The target is a DRBM (double-stranded RNA-binding motif) domain-containing protein from Gelatoporiaceae. The site covers a pair of strands, the turn between them and parts of the neighbouring helices. The binder is an antibody Fv. Every structure here is computed, and every statement about binding is a prediction that has not been measured.

Target sequence: MSTDDGVVALNNLLQQRNELHLLVWEDKPSGPRHDTIWTSRCRLQGEVIGEGQGGQKQKARNMAAKEAVKALTNLENH

Starting Fv: VH: EVQLQESGPGLVKPGGSLSLSCAASGFDISYYGMSWVRQTPERGLEWVAYISVIGYADYAPSTVKGRFTVSRDNAKNTLYLQMNSLTSEDTAVYYCAATDVFVPEILNYWGQGTLVTVSS VL: DIQMTQSPASLSASVGDRVTITCRASENIRILLAWYQQKPGKSPKLLVYNANNLAEGVPSRFSGSGSGTDFSLTISSLQPEDFATYYCQHYYISPFTFGSGTKLEIK

Numbering is sequential along each chain, with no antibody scheme applied. Binder residues are marked heavy or light, and unmarked residues belong to the target. Heavy CDR-H2 lies along the target strand E47 to G50, while the light chain covers the Q45–G46 turn and L22 to V24. Each variant is compared with the template, the best design so far.

Heavy D58G/light I31V removes a CDR-H2 salt bridge to R43 and shortens a CDR-L1 residue resting on L22. The variant scores far below the template and has no reliable pose. Losing the charge pair is a plausible cause, though the mutations cannot be separated.

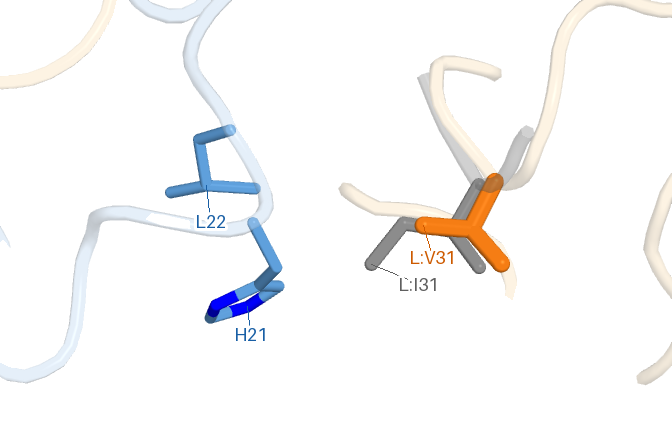
Light I31V near target H21 and L22, overlaid on the template pose, with the old side chain gray, the new one orange and target residues blue. Dashes in these pictures mark polar contacts in a single prediction; the text counts only contacts that most of the models share.

Heavy Y50F/I54F changes two CDR-H2 residues. Heavy Y50 hydrogen-bonds to E47 and the V48 backbone, and heavy I54 lies across V48, I49 and G50. Predicted binding is sharply reduced, and the complex is poorly defined. Phenylalanine lacks the hydroxyl for those bonds, and the added ring at heavy 54 may crowd the strand.

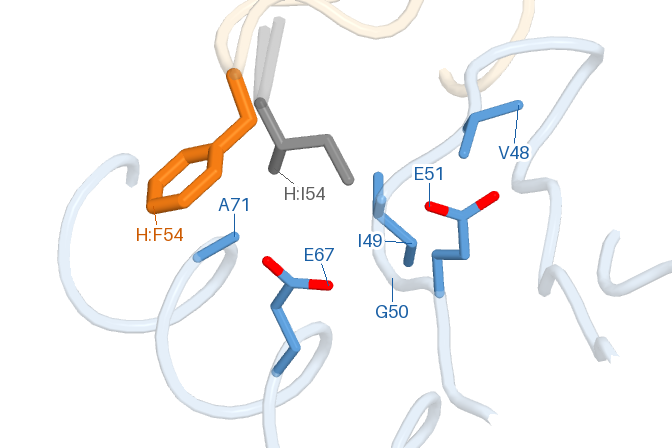
Heavy I54F overlaid on the template pose beside target V48, I49 and G50.

Heavy I54S/light Y91N makes the same strand contact small and polar, and replaces a CDR-L3 tyrosine that rests on Q45 and bonds backbone to backbone with G46. It scores far below the template, without a dependable pose. Both mutations give up nonpolar surface, which probably matters here.

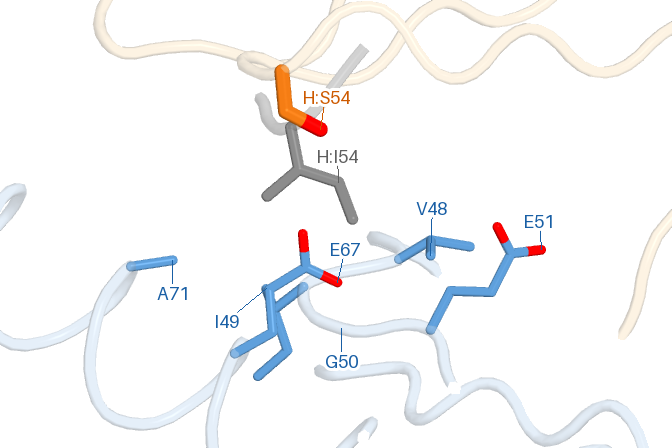
Heavy I54S overlaid on the template pose beside target V48, I49 and G50.

In heavy Y31L/light Y92R, the outgoing tyrosines touch L75 and H78 from CDR-H1, and V24 from CDR-L3. Predicted binding is greatly reduced and the placement is uncertain. Arginine may be a poor partner for the nonpolar V24, particularly with R43 nearby.

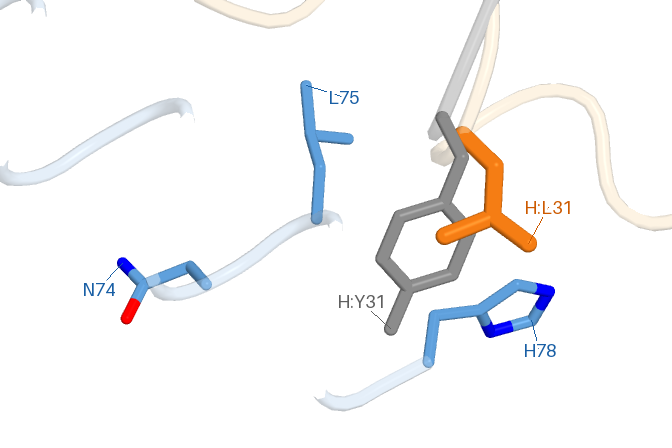
Heavy Y31L overlaid on the template pose near target L75 and H78.

Light Y91T/Y92V replaces both CDR-L3 rings, which cover Q45 and V24. The variant scores far below the template, with no settled pose. Short, branched side chains probably cannot span the same surface.

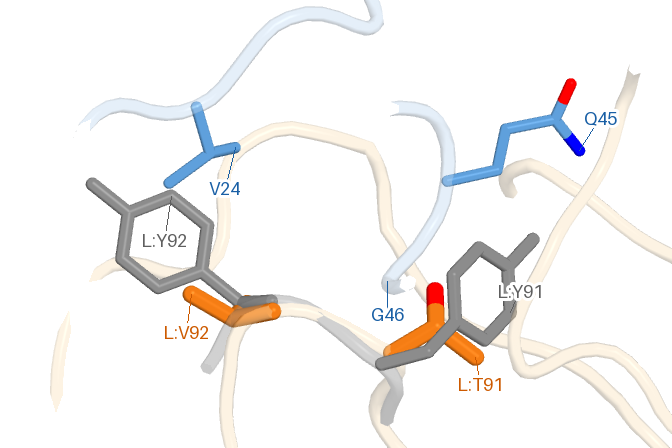
Light Y91T/Y92V overlaid on the template pose near target V24, Q45 and G46.

Heavy Y50P/I106V alters the tyrosine bonded to E47 and V48, along with a CDR-H3 residue that only grazes Q45. Predicted binding is much reduced, and no clear complex emerges. Proline cannot make the tyrosine's bonds and may distort the binder's own strand.

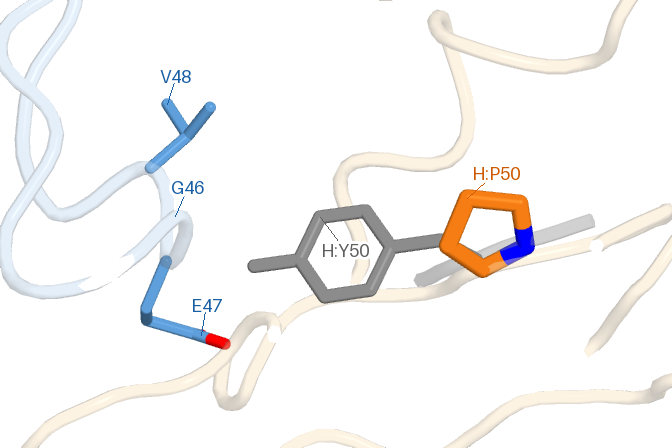
Heavy Y50P overlaid on the template pose beside target G46, E47 and V48.

Heavy D28Q/light N50S acts at the margins: heavy D28 has no lasting target contact, and light N50 in CDR-L2 brushes L22 and Q45. The variant scores far below the template and lacks a reliable pose. These faint contacts do not explain so large a drop.

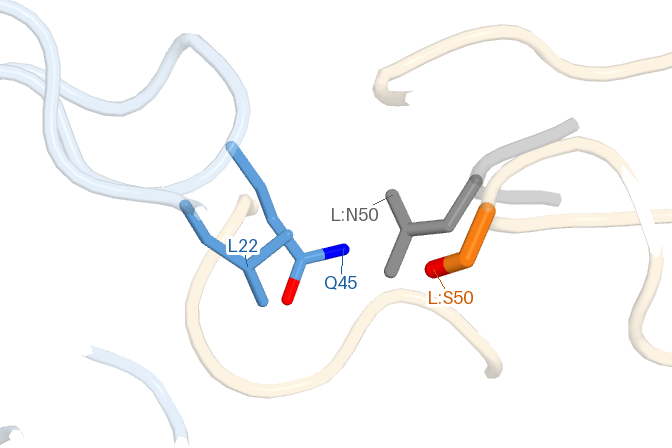
Light N50S overlaid on the template pose near target L22 and Q45.

Heavy S52T/D58N with light S94L changes a serine bonded to the V48 backbone, the aspartate paired with R43, and a serine just reaching R43. Predicted binding is strongly reduced, with the pose unresolved. As with heavy D58G, the negative charge facing R43 is gone, a possible shared cause.

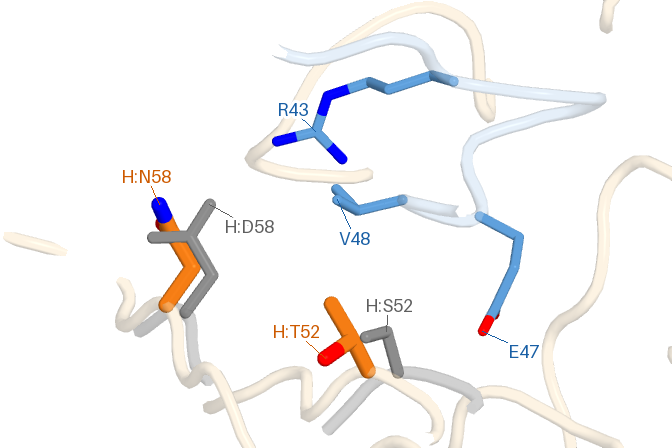
Heavy S52T/D58N overlaid on the template pose near target R43, E47 and V48.

Heavy G33R/Y56E replaces a CDR-H1 glycine at the edge of E47 and a CDR-H2 ring lying on R41 and V48. It scores far below the template and cannot be placed with confidence. Both new charges look complementary, but arginine may not fit the glycine's space, and glutamate gives up the ring's packing.

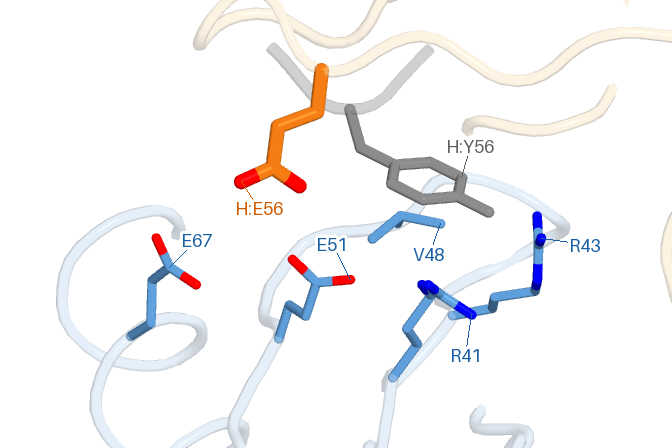
Heavy Y56E overlaid on the template pose near target R41, V48 and E51.

Heavy Y56T with light N50Y/Y91E removes the rings on R41/V48 and on Q45, and enlarges the residue that brushes L22 and Q45. Predicted binding is again much reduced, with no trustworthy pose. The loss of either ring could be responsible.

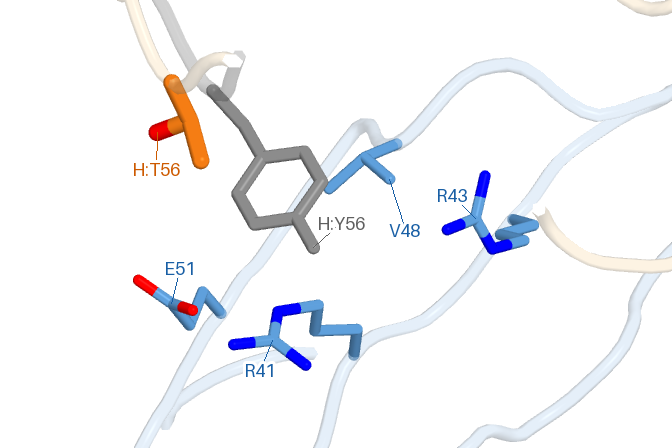
Heavy Y56T overlaid on the template pose near target R41, V48 and E51.

Heavy V53I/E105K with light L32F changes a CDR-H2 valine that touches E47 and bonds to it through the backbone, a CDR-H3 glutamate grazing Q45, and a CDR-L1 leucine on Q45. The variant scores far above the template and replaces it. Heavy I53 keeps the E47 contacts and reaches L75, while light F32 spreads over L22, V24 and Q45. Heavy K105 makes no lasting contact, and heavy F102 leaves E76. Fuller coverage of nonpolar surface is the likely gain, though no single mutation can be credited.

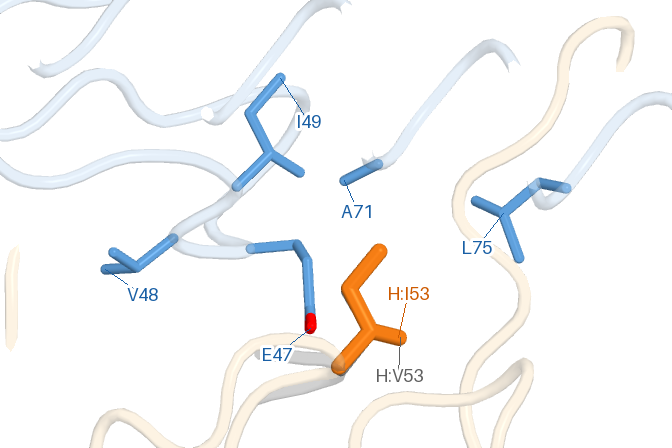
Heavy V53I with target E47, I49 and L75.

Heavy V101I/light F96Y enlarges a CDR-H3 residue on E47 and adds a hydroxyl to the CDR-L3 ring on G46. Predicted binding is reduced. Heavy I101 still touches E47, light Y96 hydrogen-bonds to R43 and the G46 backbone, and heavy F102 gains L72. However, heavy Y56 and light S94 lose the hydrogen bonds they make in the template to R41 and R43. The larger isoleucine may nudge the interface out of alignment.

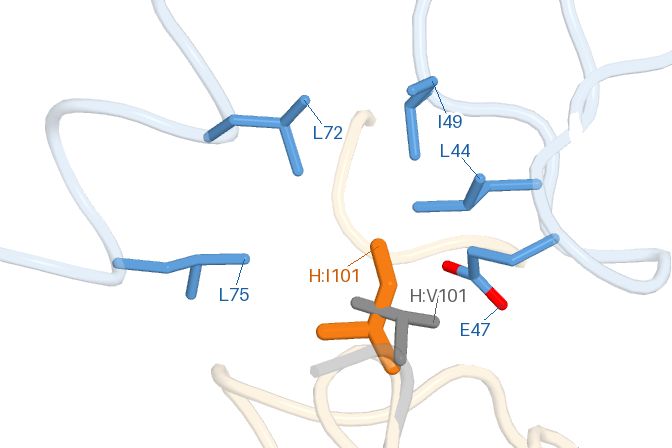
Heavy V101I with target L44, E47 and L75.

The same pair returns in heavy V101I with light I93N/F96Y, where light I93 skims V24, E26 and R43. This also scores below the template. Heavy I101 has no stable contact, light N93 only brushes R43, and light Y96 bonds to R43. Heavy F102 picks up Q45, but heavy Y56 loses E51 and its bond to R41, and light Y91 loses its backbone bond to G46. A shifted fit again seems likely.

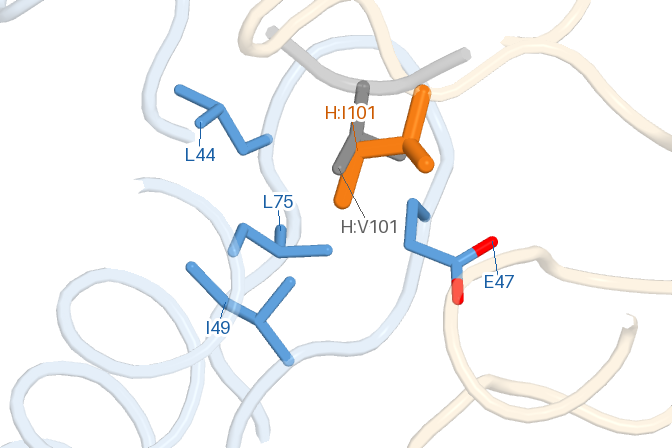
Heavy V101I, from the variant that includes light I93N, near target L44, E47 and L75.

Heavy L107K/light F96Y pairs the change to the ring on G46 with a mutation at a CDR-H3 position that has no regular target contact. Predicted binding is greatly improved, and this becomes the template. Light Y96 stays packed on G46 while bonding to its backbone and to R43. Heavy D100 gains a hydrogen bond to H78 and heavy F102 settles on I49 and L72, although light Y91 loses its backbone bond. Heavy K107 remains off the target. The hydroxyl appears well placed, which casts suspicion on heavy V101I in the previous two variants, but an indirect benefit from the lysine is also possible.

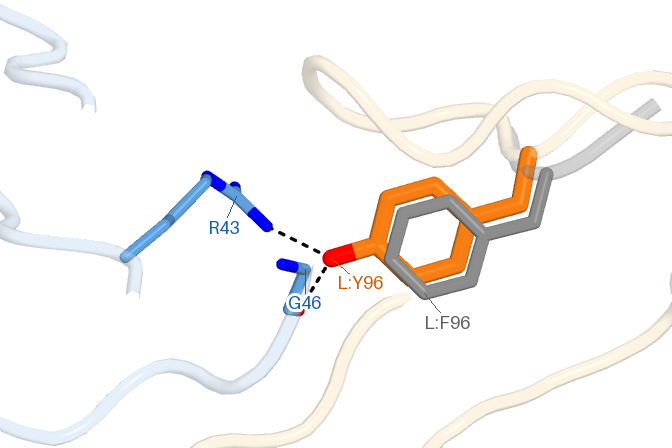
Light F96Y with target R43 and G46.

Heavy S52Y/D100L/V103H replaces the serine bonded to V48, the aspartate bonded to H78 and a valine grazing H78. Predicted binding is essentially unchanged, so the template stays. Heavy Y52 packs on E47 and V48 without the hydrogen bond, and the other two new residues make no lasting contact. Heavy Y50 loses its E47 packing and V48 bond, heavy Y56 switches its bond from R41 to E67, heavy D58 pairs with R41, and heavy I106 meets Q45. Gains and losses appear to cancel.

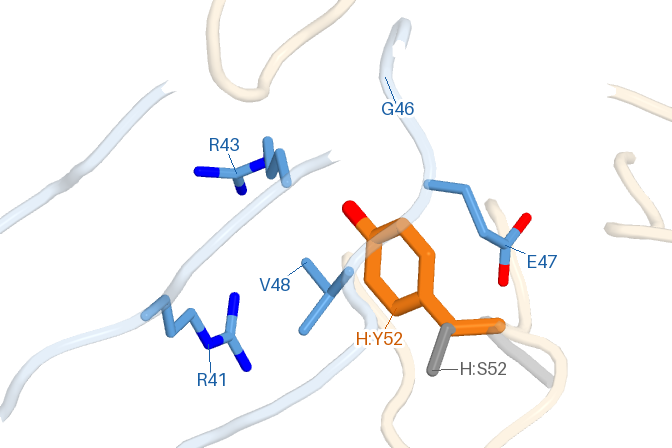
Heavy S52Y with target G46, E47 and V48.

Heavy S52Q with light Y49K/Y91F changes that serine again, plus a framework tyrosine brushing Q45 and the ring on Q45 and G46. The variant scores far below the template. Heavy Q52 keeps the V48 bond and adds E47 packing, and both light residues keep their contacts. Heavy D58 gains a salt bridge to R41, while heavy Y50 and heavy D100 lose their bonds to V48 and H78. The previous variant loses those bonds at no net cost, so the contacts leave this drop largely unexplained.

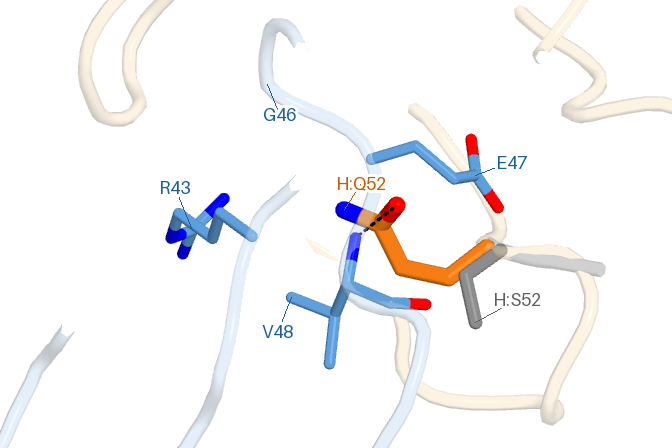
Heavy S52Q with target G46, E47 and V48.

Heavy V101P/light Y96D alters a valine that now packs on Q45 and E47 and bonds to Q45 through its backbone, and the tyrosine linking R43 and G46. Predicted binding is reduced. Heavy P101, lacking a backbone NH, keeps only E47. Light D96 forms a salt bridge with R43 but leaves G46. Light S94 gains a backbone bond to E26, and the H78 bond is lost. The new charge pair probably cannot offset the weaker hold on the turn.

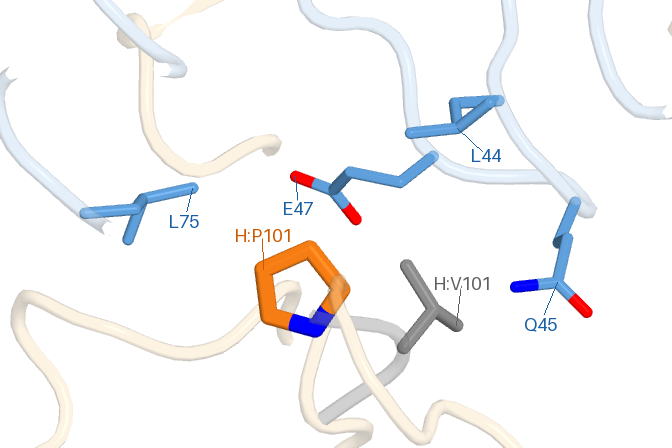
Heavy V101P with target L44, Q45 and E47.

Heavy Y31A/light Y49F trims the ring on L75 and H78 and removes the hydroxyl from the tyrosine brushing Q45. It scores level with the template, which is kept. Heavy A31 just reaches L75, light F49 still brushes Q45, light I93 gains V24, and heavy D100 loses its bond to H78. This edge of the site seems to contribute little, which hints that light Y92R was the costlier partner of heavy Y31L, although the templates differ.

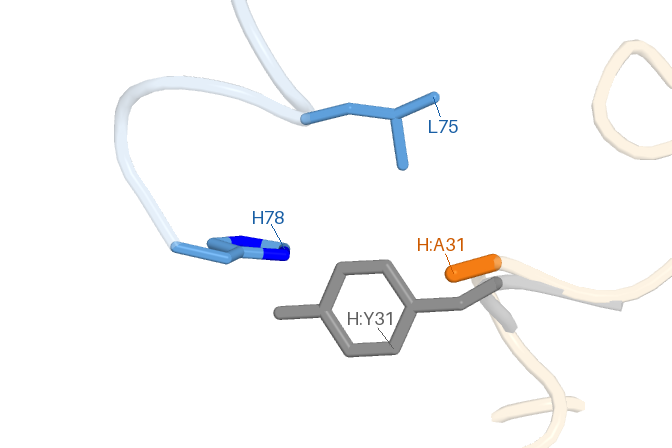
Heavy Y31A with target L75 and H78.

The best design overall carries heavy V53I/E105K/L107K and light L32F/F96Y. It scores far above the starting Fv, and its interface is predicted with confidence.

Final Fv: VH: EVQLQESGPGLVKPGGSLSLSCAASGFDISYYGMSWVRQTPERGLEWVAYISIIGYADYAPSTVKGRFTVSRDNAKNTLYLQMNSLTSEDTAVYYCAATDVFVPKIKNYWGQGTLVTVSS VL: DIQMTQSPASLSASVGDRVTITCRASENIRIFLAWYQQKPGKSPKLLVYNANNLAEGVPSRFSGSGSGTDFSLTISSLQPEDFATYYCQHYYISPYTFGSGTKLEIK

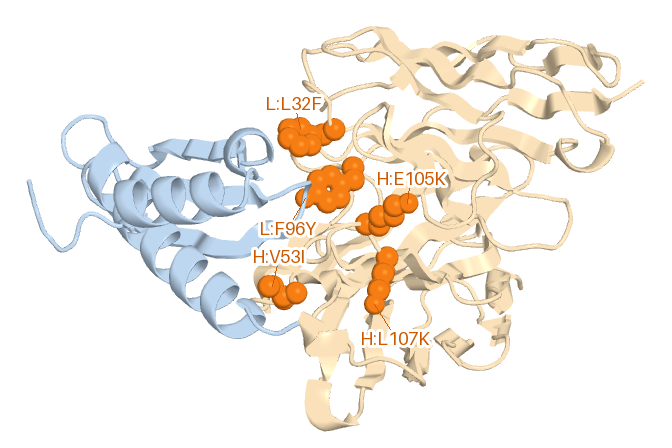
The final complex, with the target pale blue, the binder pale orange and the side chains that differ from the start as orange spheres.

The predictions favor a binder that holds the target from R41 to G50 and covers the nonpolar patches on either side. Because mutations come in groups, the preferences at single positions are inferences. Along the strand, they favor tyrosine at heavy 50 for E47 and the V48 backbone, isoleucine at heavy 53 and 54, tyrosine at heavy 56 over R41 and V48, and an aspartate kept at heavy 58 near the arginines. At the turn, they favor tyrosine at light 91, valine at heavy 101, and tyrosine at light 96 to link R43 with G46. The flanks suit aromatic rings: light F32 and light Y92 on the L22/V24 patch, and heavy F102 on L44, I49, L72 and L75. The lysines at heavy 105 and 107 accompany the gains without steady contact, and the H78 edge looks dispensable. The changes to avoid are swapping the central rings for small or charged residues, neutralizing heavy D58, and putting isoleucine or proline at heavy 101.